The starting design is a 119-residue nanobody that sits across helices and loops of its target, an XRE family transcriptional regulator from Bacillaceae. All structures and binding effects described here are computed, not measured.

Target sequence: MENTLDLKKDMHNIYIKAKKECNYNASRYLQMISTNESPVTIARKLTISNTPTEGFTKLWEMGRLDLTVEALIYENEEYHKFFTEEELYFIKNKLSKYSYL

Starting nanobody: QVQLVESGGGLVQAGGSLRLSCAASGSISSTNQQGWYRQAPGKQRELVATISSSGYTNYADSVKGRFTISRDNAKNTVYLQMNSLKPEDTAVYYCRHITYTRSGAEEYWGQGTQVTVSS

Folding the sequences together gives this model.
């Protein structure tokens, strides 16, 4: 319970940073994270996909993959317990393919 | 820490081709993202193309099908092959290098190379 609130706060923080530092207003992302849906469920939807989201691609083009949900999960071990080993491998592999890693 | 030197710019007639090169030197991470931006007089700098260290690419809509970005990791060099050039491609072309650290992204730029496309 406590870690899921931290995850929600961190997901909101990367929205704020993308808007402030990149002039990128990810309004659809903000709508998703502002619902009553679990932040873990939202994070899984955004990260576990063979096709990168528009938001991921935009941040890649801007050189700010550090502001993706993929990077947030990868860099913060306390969130790894919400994902399977296969899902974590998938996230790591995506980050590596786009030169974050 | 990373120094970038662009080359290959010049004057070319519309319909012609040029190949830009960007050589990187210094403390170069084995994983990095490279790209080309351009800036025409009185306009903002805009993305042209980007490439990951594993070879994934993306292009601005205005150059798709005409420009190709590639890299030679052994030489720490990225290339932009520009075909079917148009007068609107006239700009200073800048190389960009991005490396990610624990504290975020580190960004480096070259000095630029002029490309002029005459009608």
């Amino acid at each position: 319970m406590e870690n899921t609130l931290d995850l929600k706060k961190d997901m909101h923080n990367i929205y704020i940073k993308a808007k402030k530092e990149c002039n990128y207003n990810a309004s659809r992302y903000l709508q998703m994270i502002s619902t009553n849906e679990s932040p873990v469920t939202i994070a899984r939807k955004l990260t576990i996909s063979n096709t990168p989201t528009e938001g991921f691609t935009k941040l890649w083009e801007m050189g700010r993959l550090d502001l993706t949900v993929e990077a947030l999960i990868y860099e913060n071990e306390e969130y790894h317990k919400f994902f399977t080993e296969e899902e974590l491998y998938f996230i790591k592999n995506k980050l590596s393919k786009y030169s974050y890693l | 820490q990373v120094q970038l030197v662009e080359s290959g710019g010049g004057l070319v007639q519309a319909g012609g081709s040029l190949r830009l090169s960007c050589a990187a030197s210094g403390s170069i991470s084995s994983t990095n993202q490279q790209g080309w931006y351009r800036q025409a007089p009185g306009k903002q700098r805009e993305l042209v193309a980007t490439i990951s260290s594993s070879g994934y690419t993306n292009y601005a809509d205005s150059v798709k099908g005409r420009f190709t970005i590639s890299r030679d990791n052994a030489k720490n060099t990225v290339y932009l092959q520009m075909n079917s050039l148009k007068p609107e491609d006239t700009a200073v072309y800048y190389c960009r290098h991005i490396t990610y650290t624990r504290s975020g992204a580190e960004e480096y730029w070259g000095q630029g190379t002029q490309v002029t496309v005459s009608s």

Residues are numbered sequentially along each chain, not by an antibody scheme. The binder's CDR1 and CDR2 loops meet target W60, E61 and the tail running from K97 to L101. Binder framework residues Y37 and L47 also touch target E61, while CDR3 follows the target from E61 to L65 and reaches the tail. Both chains have a Y100. Each round mutates the binder and is judged against the current lead, initially the starting design.

## Round 1: Y100K

Binder Y100, in CDR3, hydrogen-bonds to the backbone of target G63, R64 and L65 and rests against target S99 and Y100. Does Y100K hurt binding?

Yes, predicted binding suffers badly, and the model finds no reliable placement for the variant. A flexible, charged lysine probably cannot replace a flat ring that packs while positioning a hydroxyl.

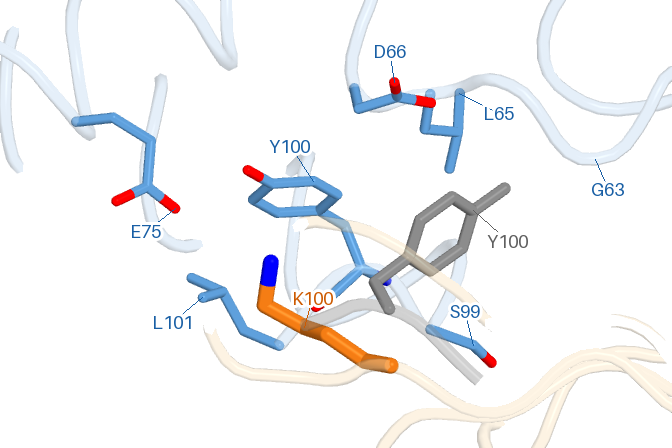
Y100K laid onto the lead's pose near target G63, L65 and Y100, with the old side chain gray, the new one orange and target residues blue. Only one of the repeated predictions is pictured each time, with dashes for its possible hydrogen bonds; the text goes by what most predictions agree on, which may be fewer bonds.

## Round 2: T50I

Binder T50, in CDR2, lies against target W60. Is the T50I version a better binder?

Yes, it is predicted to be better, and it becomes the current lead. I50 touches both W60 and E61 of the target, although binder R96 loses its hydrogen bond to the E61 backbone. A larger nonpolar side chain likely suits the tryptophan's surface better than threonine does.

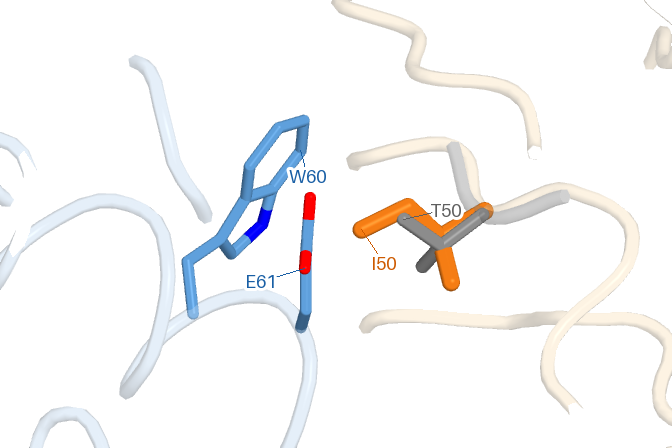
T50I beside target W60 and E61.

## Round 3: S54D

In CDR2, binder S54 hydrogen-bonds to the backbone of target K97. Does S54D improve binding?

No, modelled binding declines. D54 touches K97 without that bond, and binder Q33 loses its bond to the target W60 side chain. Serine can donate a hydrogen bond to a backbone carbonyl and charged aspartate cannot, which may explain the decline.

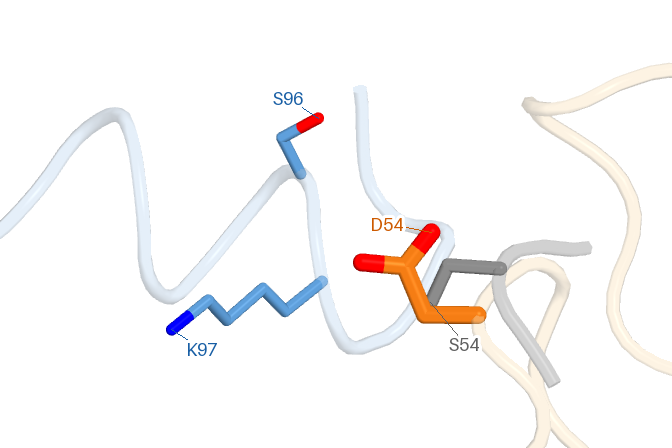
S54D beside target S96 and K97.

## Round 4: I50L/R96K

Binder I50 contacts target W60 and E61, and R96, in CDR3, bonds to the backbone of target M62. What is the expected effect of I50L/R96K?

It is expected to diminish binding. L50 keeps the same partners, but K96 only grazes M62. Lysine's shorter reach is a plausible cause, though neither mutation is tested alone.

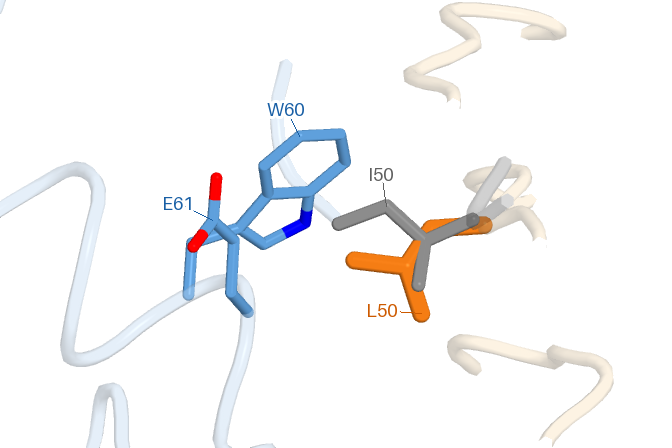
I50L beside target W60 and E61.

## Round 5: T31Y/S54D

Binder T31, in CDR1, leans on target L101, while S54 bonds to the target K97 backbone. Is T31Y/S54D a gain-of-binding variant?

No, it loses heavily in predicted binding and has no dependable docked position. S54D is already unfavorable alone, and the bulky tyrosine may add crowding at the target's tail.

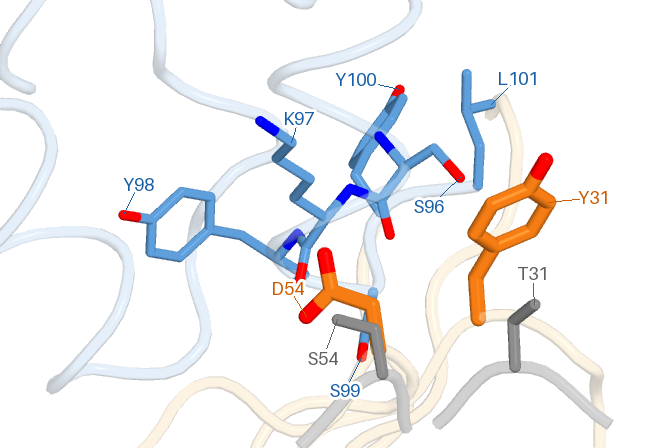
T31Y/S54D laid onto the lead's pose along target S96 to L101.

## Round 6: Q33W

Binder Q33, in CDR1, hydrogen-bonds to the backbone and side chain of target W60. Is binding tighter, looser or the same with Q33W?

Much looser, by prediction. W33 touches target W60, E61, G63 and S99, but the hydrogen bonds disappear. Well-placed polar groups seem to matter more here than bulk.

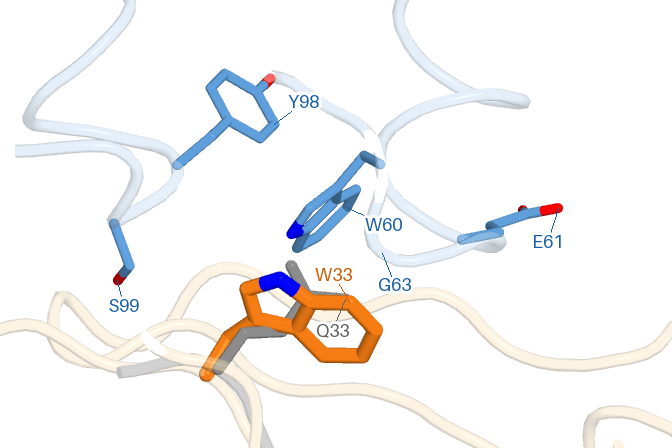
Q33W among target W60, E61, G63, Y98 and S99.

## Round 7: Y56M/A105P

Binder Y56, in CDR2, rests on target W60, K97 and Y98. A105, in CDR3, only brushes target G63, R64 and D66. Does Y56M/A105P hurt binding?

No, it helps predicted binding greatly, and both mutations join T50I in the current lead. M56 keeps tyrosine's partners, and P105 settles against R64 and D66. Elsewhere, binder S52 gains a hydrogen bond to target W60 as Q33 loses one, N32 rearranges against target S99, and T31 leaves target L101. Proline may stiffen CDR3 in a useful shape, but the credit cannot be divided.

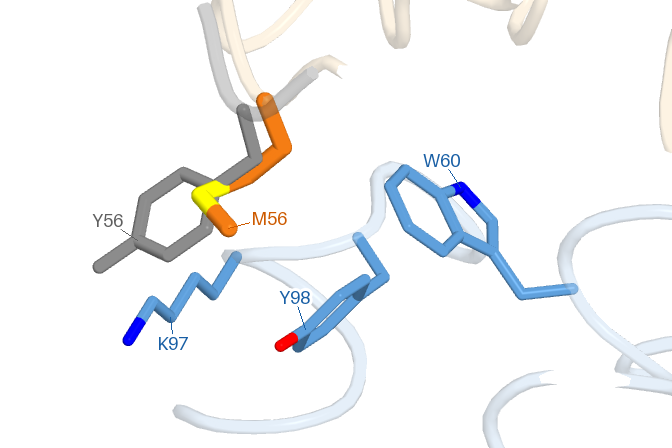
Y56M beside target W60, K97 and Y98.

## Round 8: Y100L

Binder Y100 still bonds to the target backbone from G63 to L65 and touches target Y100. Does Y100L make a better binder than the current lead?

No, it is predicted to be far poorer, with no trustworthy arrangement on the target. Leucine lacks both ring and hydroxyl, so hydrophobicity alone appears insufficient.

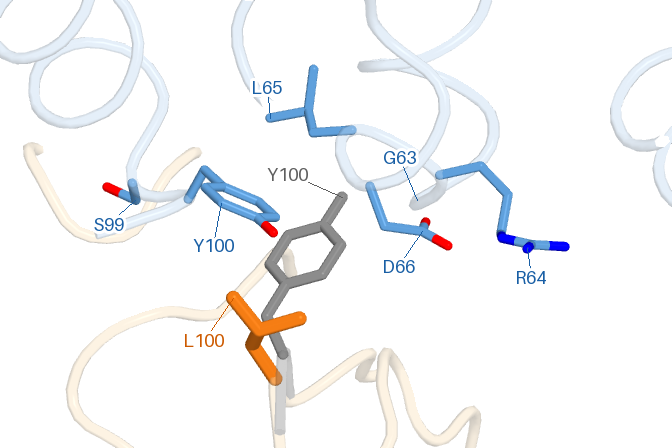
Y100L laid onto the lead's pose near target G63, R64, L65 and Y100.

## Round 9: P105G

Binder P105 sits against target R64 and D66. Does binding improve with P105G?

No, computed binding falls sharply. G105 makes no lasting contact. Binder N32 loses its hold on target S99 and S52 its bond to target W60, while new contacts form with target K97 and L101. Glycine probably costs both packing surface and loop rigidity. This supports a role for proline without establishing its advantage over the original alanine.

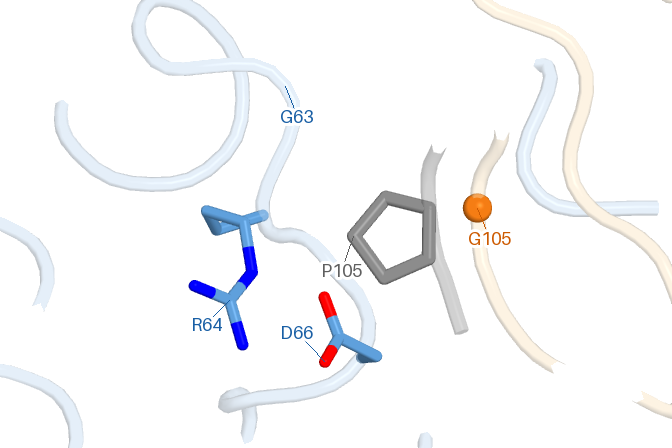
P105G near target G63, R64 and D66.

## Round 10: S53R

Binder S53, in CDR2, bonds to target S99 through both its backbone and its side chain. What effect should S53R have?

Essentially none is expected, so the lead keeps serine. R53 retains the backbone bond and adds one to the backbone of target L101, while binder N32 loses packing with S99 and S52 loses a bond to the target Y98 backbone. The gains and losses may cancel.

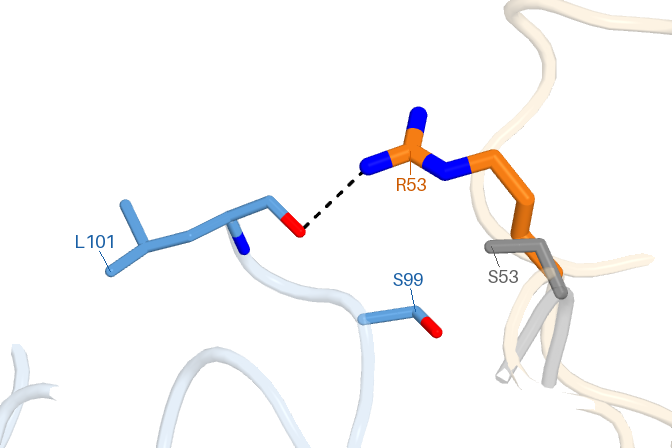
S53R beside target S99 and L101.

## Round 11: T57D/Y100V

Binder T57, in CDR2, scarcely reaches target W60, and binder Y100 bonds to the target's G63 to L65 loop. Does T57D/Y100V count as a gain in binding?

No, the predicted loss is large, and the variant cannot be placed with confidence. Valine is short and has no side-chain group to bond with that loop, a likely cause. The share of T57D is unknown.

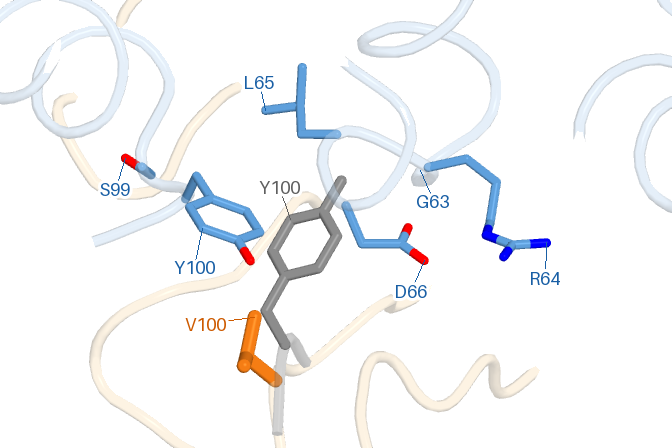
Y100V laid onto the lead's pose near target G63, R64, L65 and Y100.

## Round 12: Q33N/M56L

Binder Q33 now bonds only to the backbone of target W60, and M56 contacts target W60, K97 and Y98. Does Q33N/M56L leave binding tighter, looser or the same?

Tighter, the model predicts, and this becomes the current lead. N33 nestles against W60, bonding to its side chain and to the Y98 backbone. L56 keeps K97 and Y98 but leaves W60. Binder T31 regains target L101, N32 again bonds to target S99 through its own backbone, and S52 trades its W60 bond for the K97 backbone. The shorter amide may bridge W60 and Y98 better, though either mutation could contribute.

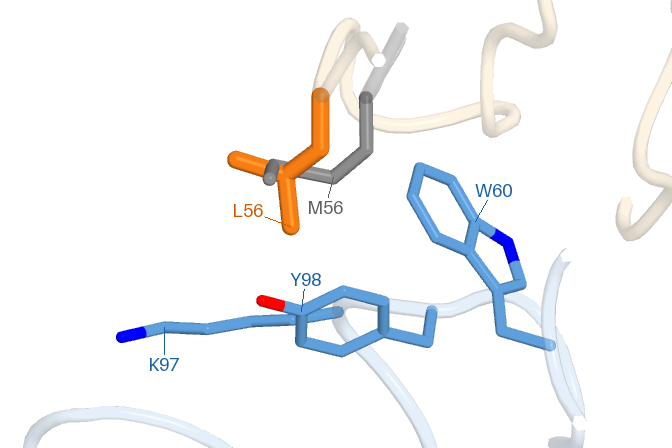
M56L beside target W60, K97 and Y98.

## Round 13: T31F/Y100L

Binder T31 touches target L101, and binder Y100 spans the target's G63 to L65 loop and its tail. Is T31F/Y100L harmful to binding?

Yes, severely so in the prediction, which yields no convincing complex. Y100L alone is very damaging in an earlier lead and could account for this, so little can be concluded about F31.

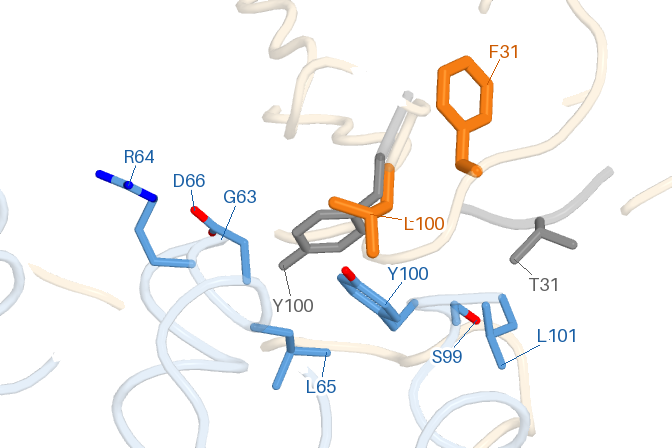
T31F/Y100L laid onto the lead's pose near target G63 to D66 and S99 to L101.

## Round 14: T57I/Y100V

Binder T57 skims target W60, while binder Y100 bonds to the backbone of target G63, R64 and L65. Is T57I/Y100V a better binder than the current lead?

No, it is modelled as much poorer, and its position is uncertain. Valine fares badly whether binder position 57 is charged or nonpolar, which points toward the missing tyrosine.

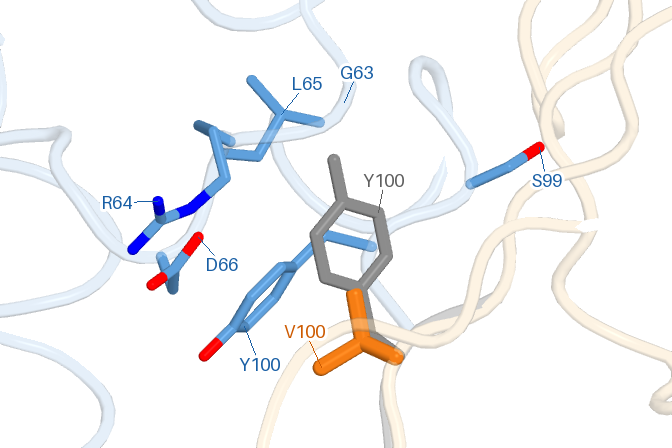
Y100V laid onto the lead's pose beside target G63 to D66, S99 and Y100.

## Round 15: N33Q

Binder N33 links target W60 with the backbone of target Y98. Does restoring glutamine with N33Q improve binding?

No, predicted binding declines. Q33 bonds only to the W60 backbone. Among other shifts, binder L56 gains contact with W60, but T31 leaves target L101 and S52 loses its bond to target K97. This single mutation isolates asparagine's benefit in the current lead, suggesting that glutamine is too long for the bridge.

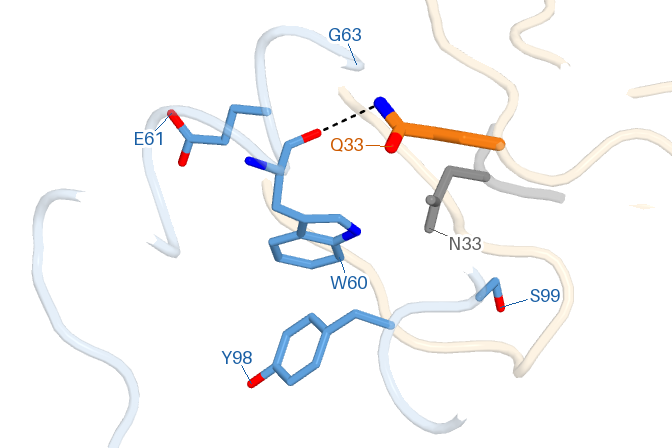
N33Q among target W60, E61, G63, Y98 and S99.

## Round 16: T31E/Y100R

Binder T31 rests on target L101, and binder Y100 lies along target G63 to L65. How is T31E/Y100R expected to affect binding?

It is expected to diminish binding greatly. E31 still touches L101. R100 forms a salt bridge with target E75 and touches target Y100, but abandons the loop. The new charge pair apparently cannot replace the backbone bonds, although E31 may also carry a cost.

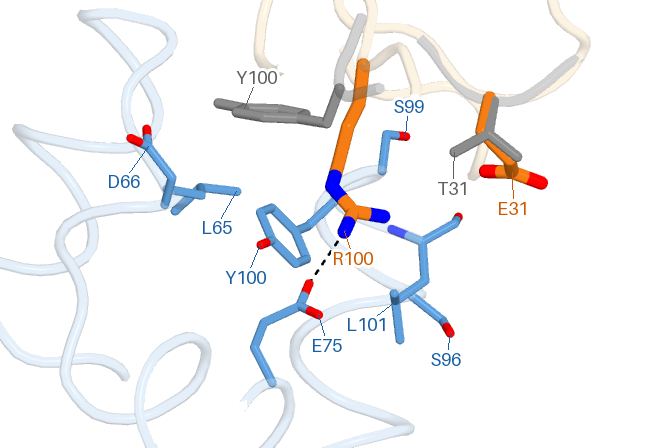
T31E/Y100R near target L65, E75, Y100 and L101.

## Round 17: N32E/N33T

In CDR1, the backbone of binder N32 bonds to target S99, and N33 bridges target W60 and Y98. Should N32E/N33T be considered a gain-of-binding variant?

No, it is predicted to lose binding. E32 hardly meets S99, and T33 keeps the W60 contacts but misses Y98. Binder S52 gains packing against W60 as N58 loses it. The lost bonds to the target's tail are a likely cause, with neither mutation singled out.

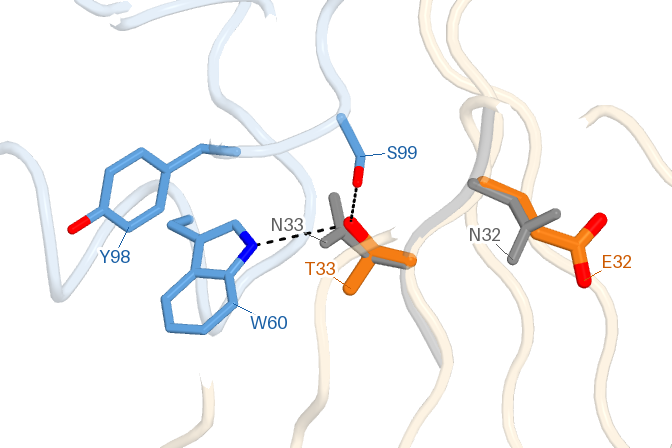
N32E/N33T beside target W60, Y98 and S99.

## Round 18: Y100T

Binder Y100 bonds to the target's G63 to L65 loop and touches target S99 and Y100. What is the verdict on Y100T: tighter, looser or the same?

Far looser, as computed, with no well-defined placement. Threonine retains a hydroxyl but probably holds it too close to its own backbone to reach the loop.

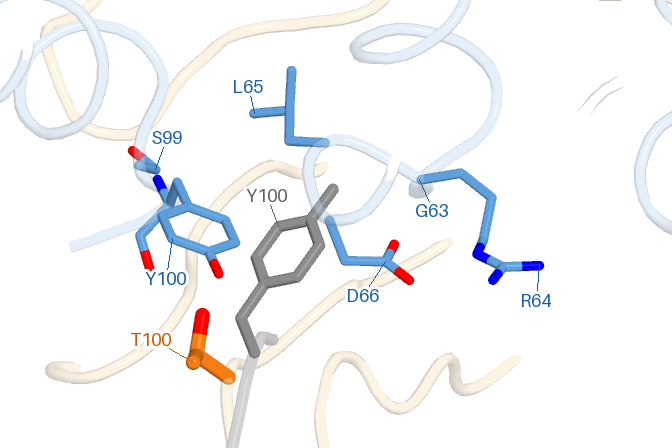
Y100T laid onto the lead's pose near target G63, R64, L65 and Y100.

## Round 19: N32D/Y100H

Binder N32 makes a backbone bond to target S99, and binder Y100 bonds to target G63, R64 and L65. Does N32D/Y100H hurt binding?

Yes, predicted binding drops steeply. D32 preserves the S99 bond. H100 touches target R64, L65 and Y100 but makes no hydrogen bonds to the loop. A smaller aromatic ring seems inadequate, though the added charge at position 32 may contribute.

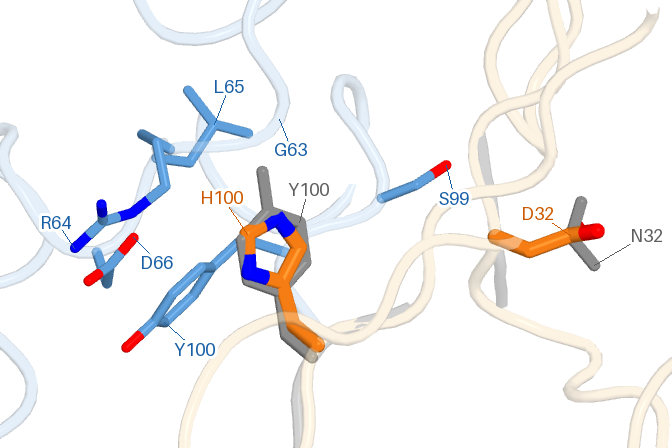
N32D/Y100H near target R64, L65, S99 and Y100.

## What this target wants

The best design is the lead from round 12, carrying Q33N/T50I/Y56L/A105P. It is predicted to bind far better than the start, and its interface is modelled with confidence.

Final nanobody: QVQLVESGGGLVQAGGSLRLSCAASGSISSTNNQGWYRQAPGKQRELVAIISSSGLTNYADSVKGRFTISRDNAKNTVYLQMNSLKPEDTAVYYCRHITYTRSGPEEYWGQGTQVTVSS

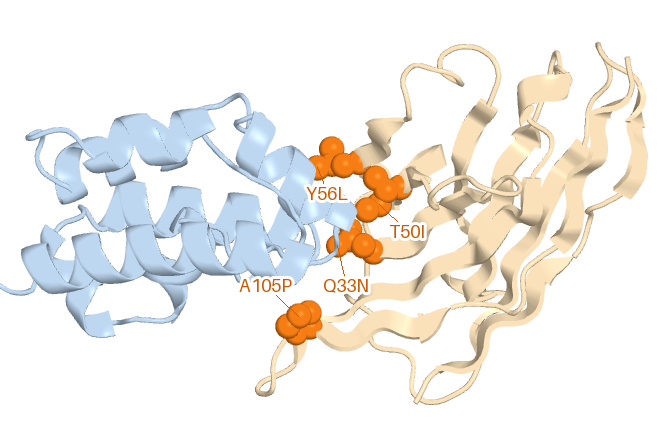
The final complex, with the target pale blue, the binder pale orange and the Q33N/T50I/Y56L/A105P side chains as orange spheres.

The predictions most consistently favor tyrosine at binder position 100, where it packs between the target's tail and its G63 to L65 loop and bonds to that loop's backbone. Every variant replacing it fares far worse, although phenylalanine and tryptophan are untested. Also in CDR3, they favor proline at 105 against target R64 and D66 and, more tentatively, arginine at 96 to reach the backbone of target E61 and M62.

Around target W60 and the tail, the predictions favor a short amide, asparagine, at binder position 33, nonpolar isoleucine at 50, and a small hydrogen-bond donor, serine, at 54. Methionine and leucine at binder position 56 both appear in improved designs against target K97 and Y98, though neither is tested alone. Binder position 53 accepts serine or arginine.

They argue against tryptophan at binder position 33, aspartate at 54 and glycine at 105, and more broadly against giving up hydrogen bonds to the target's backbone in exchange for bulk or charge at positions 33, 54 and 100.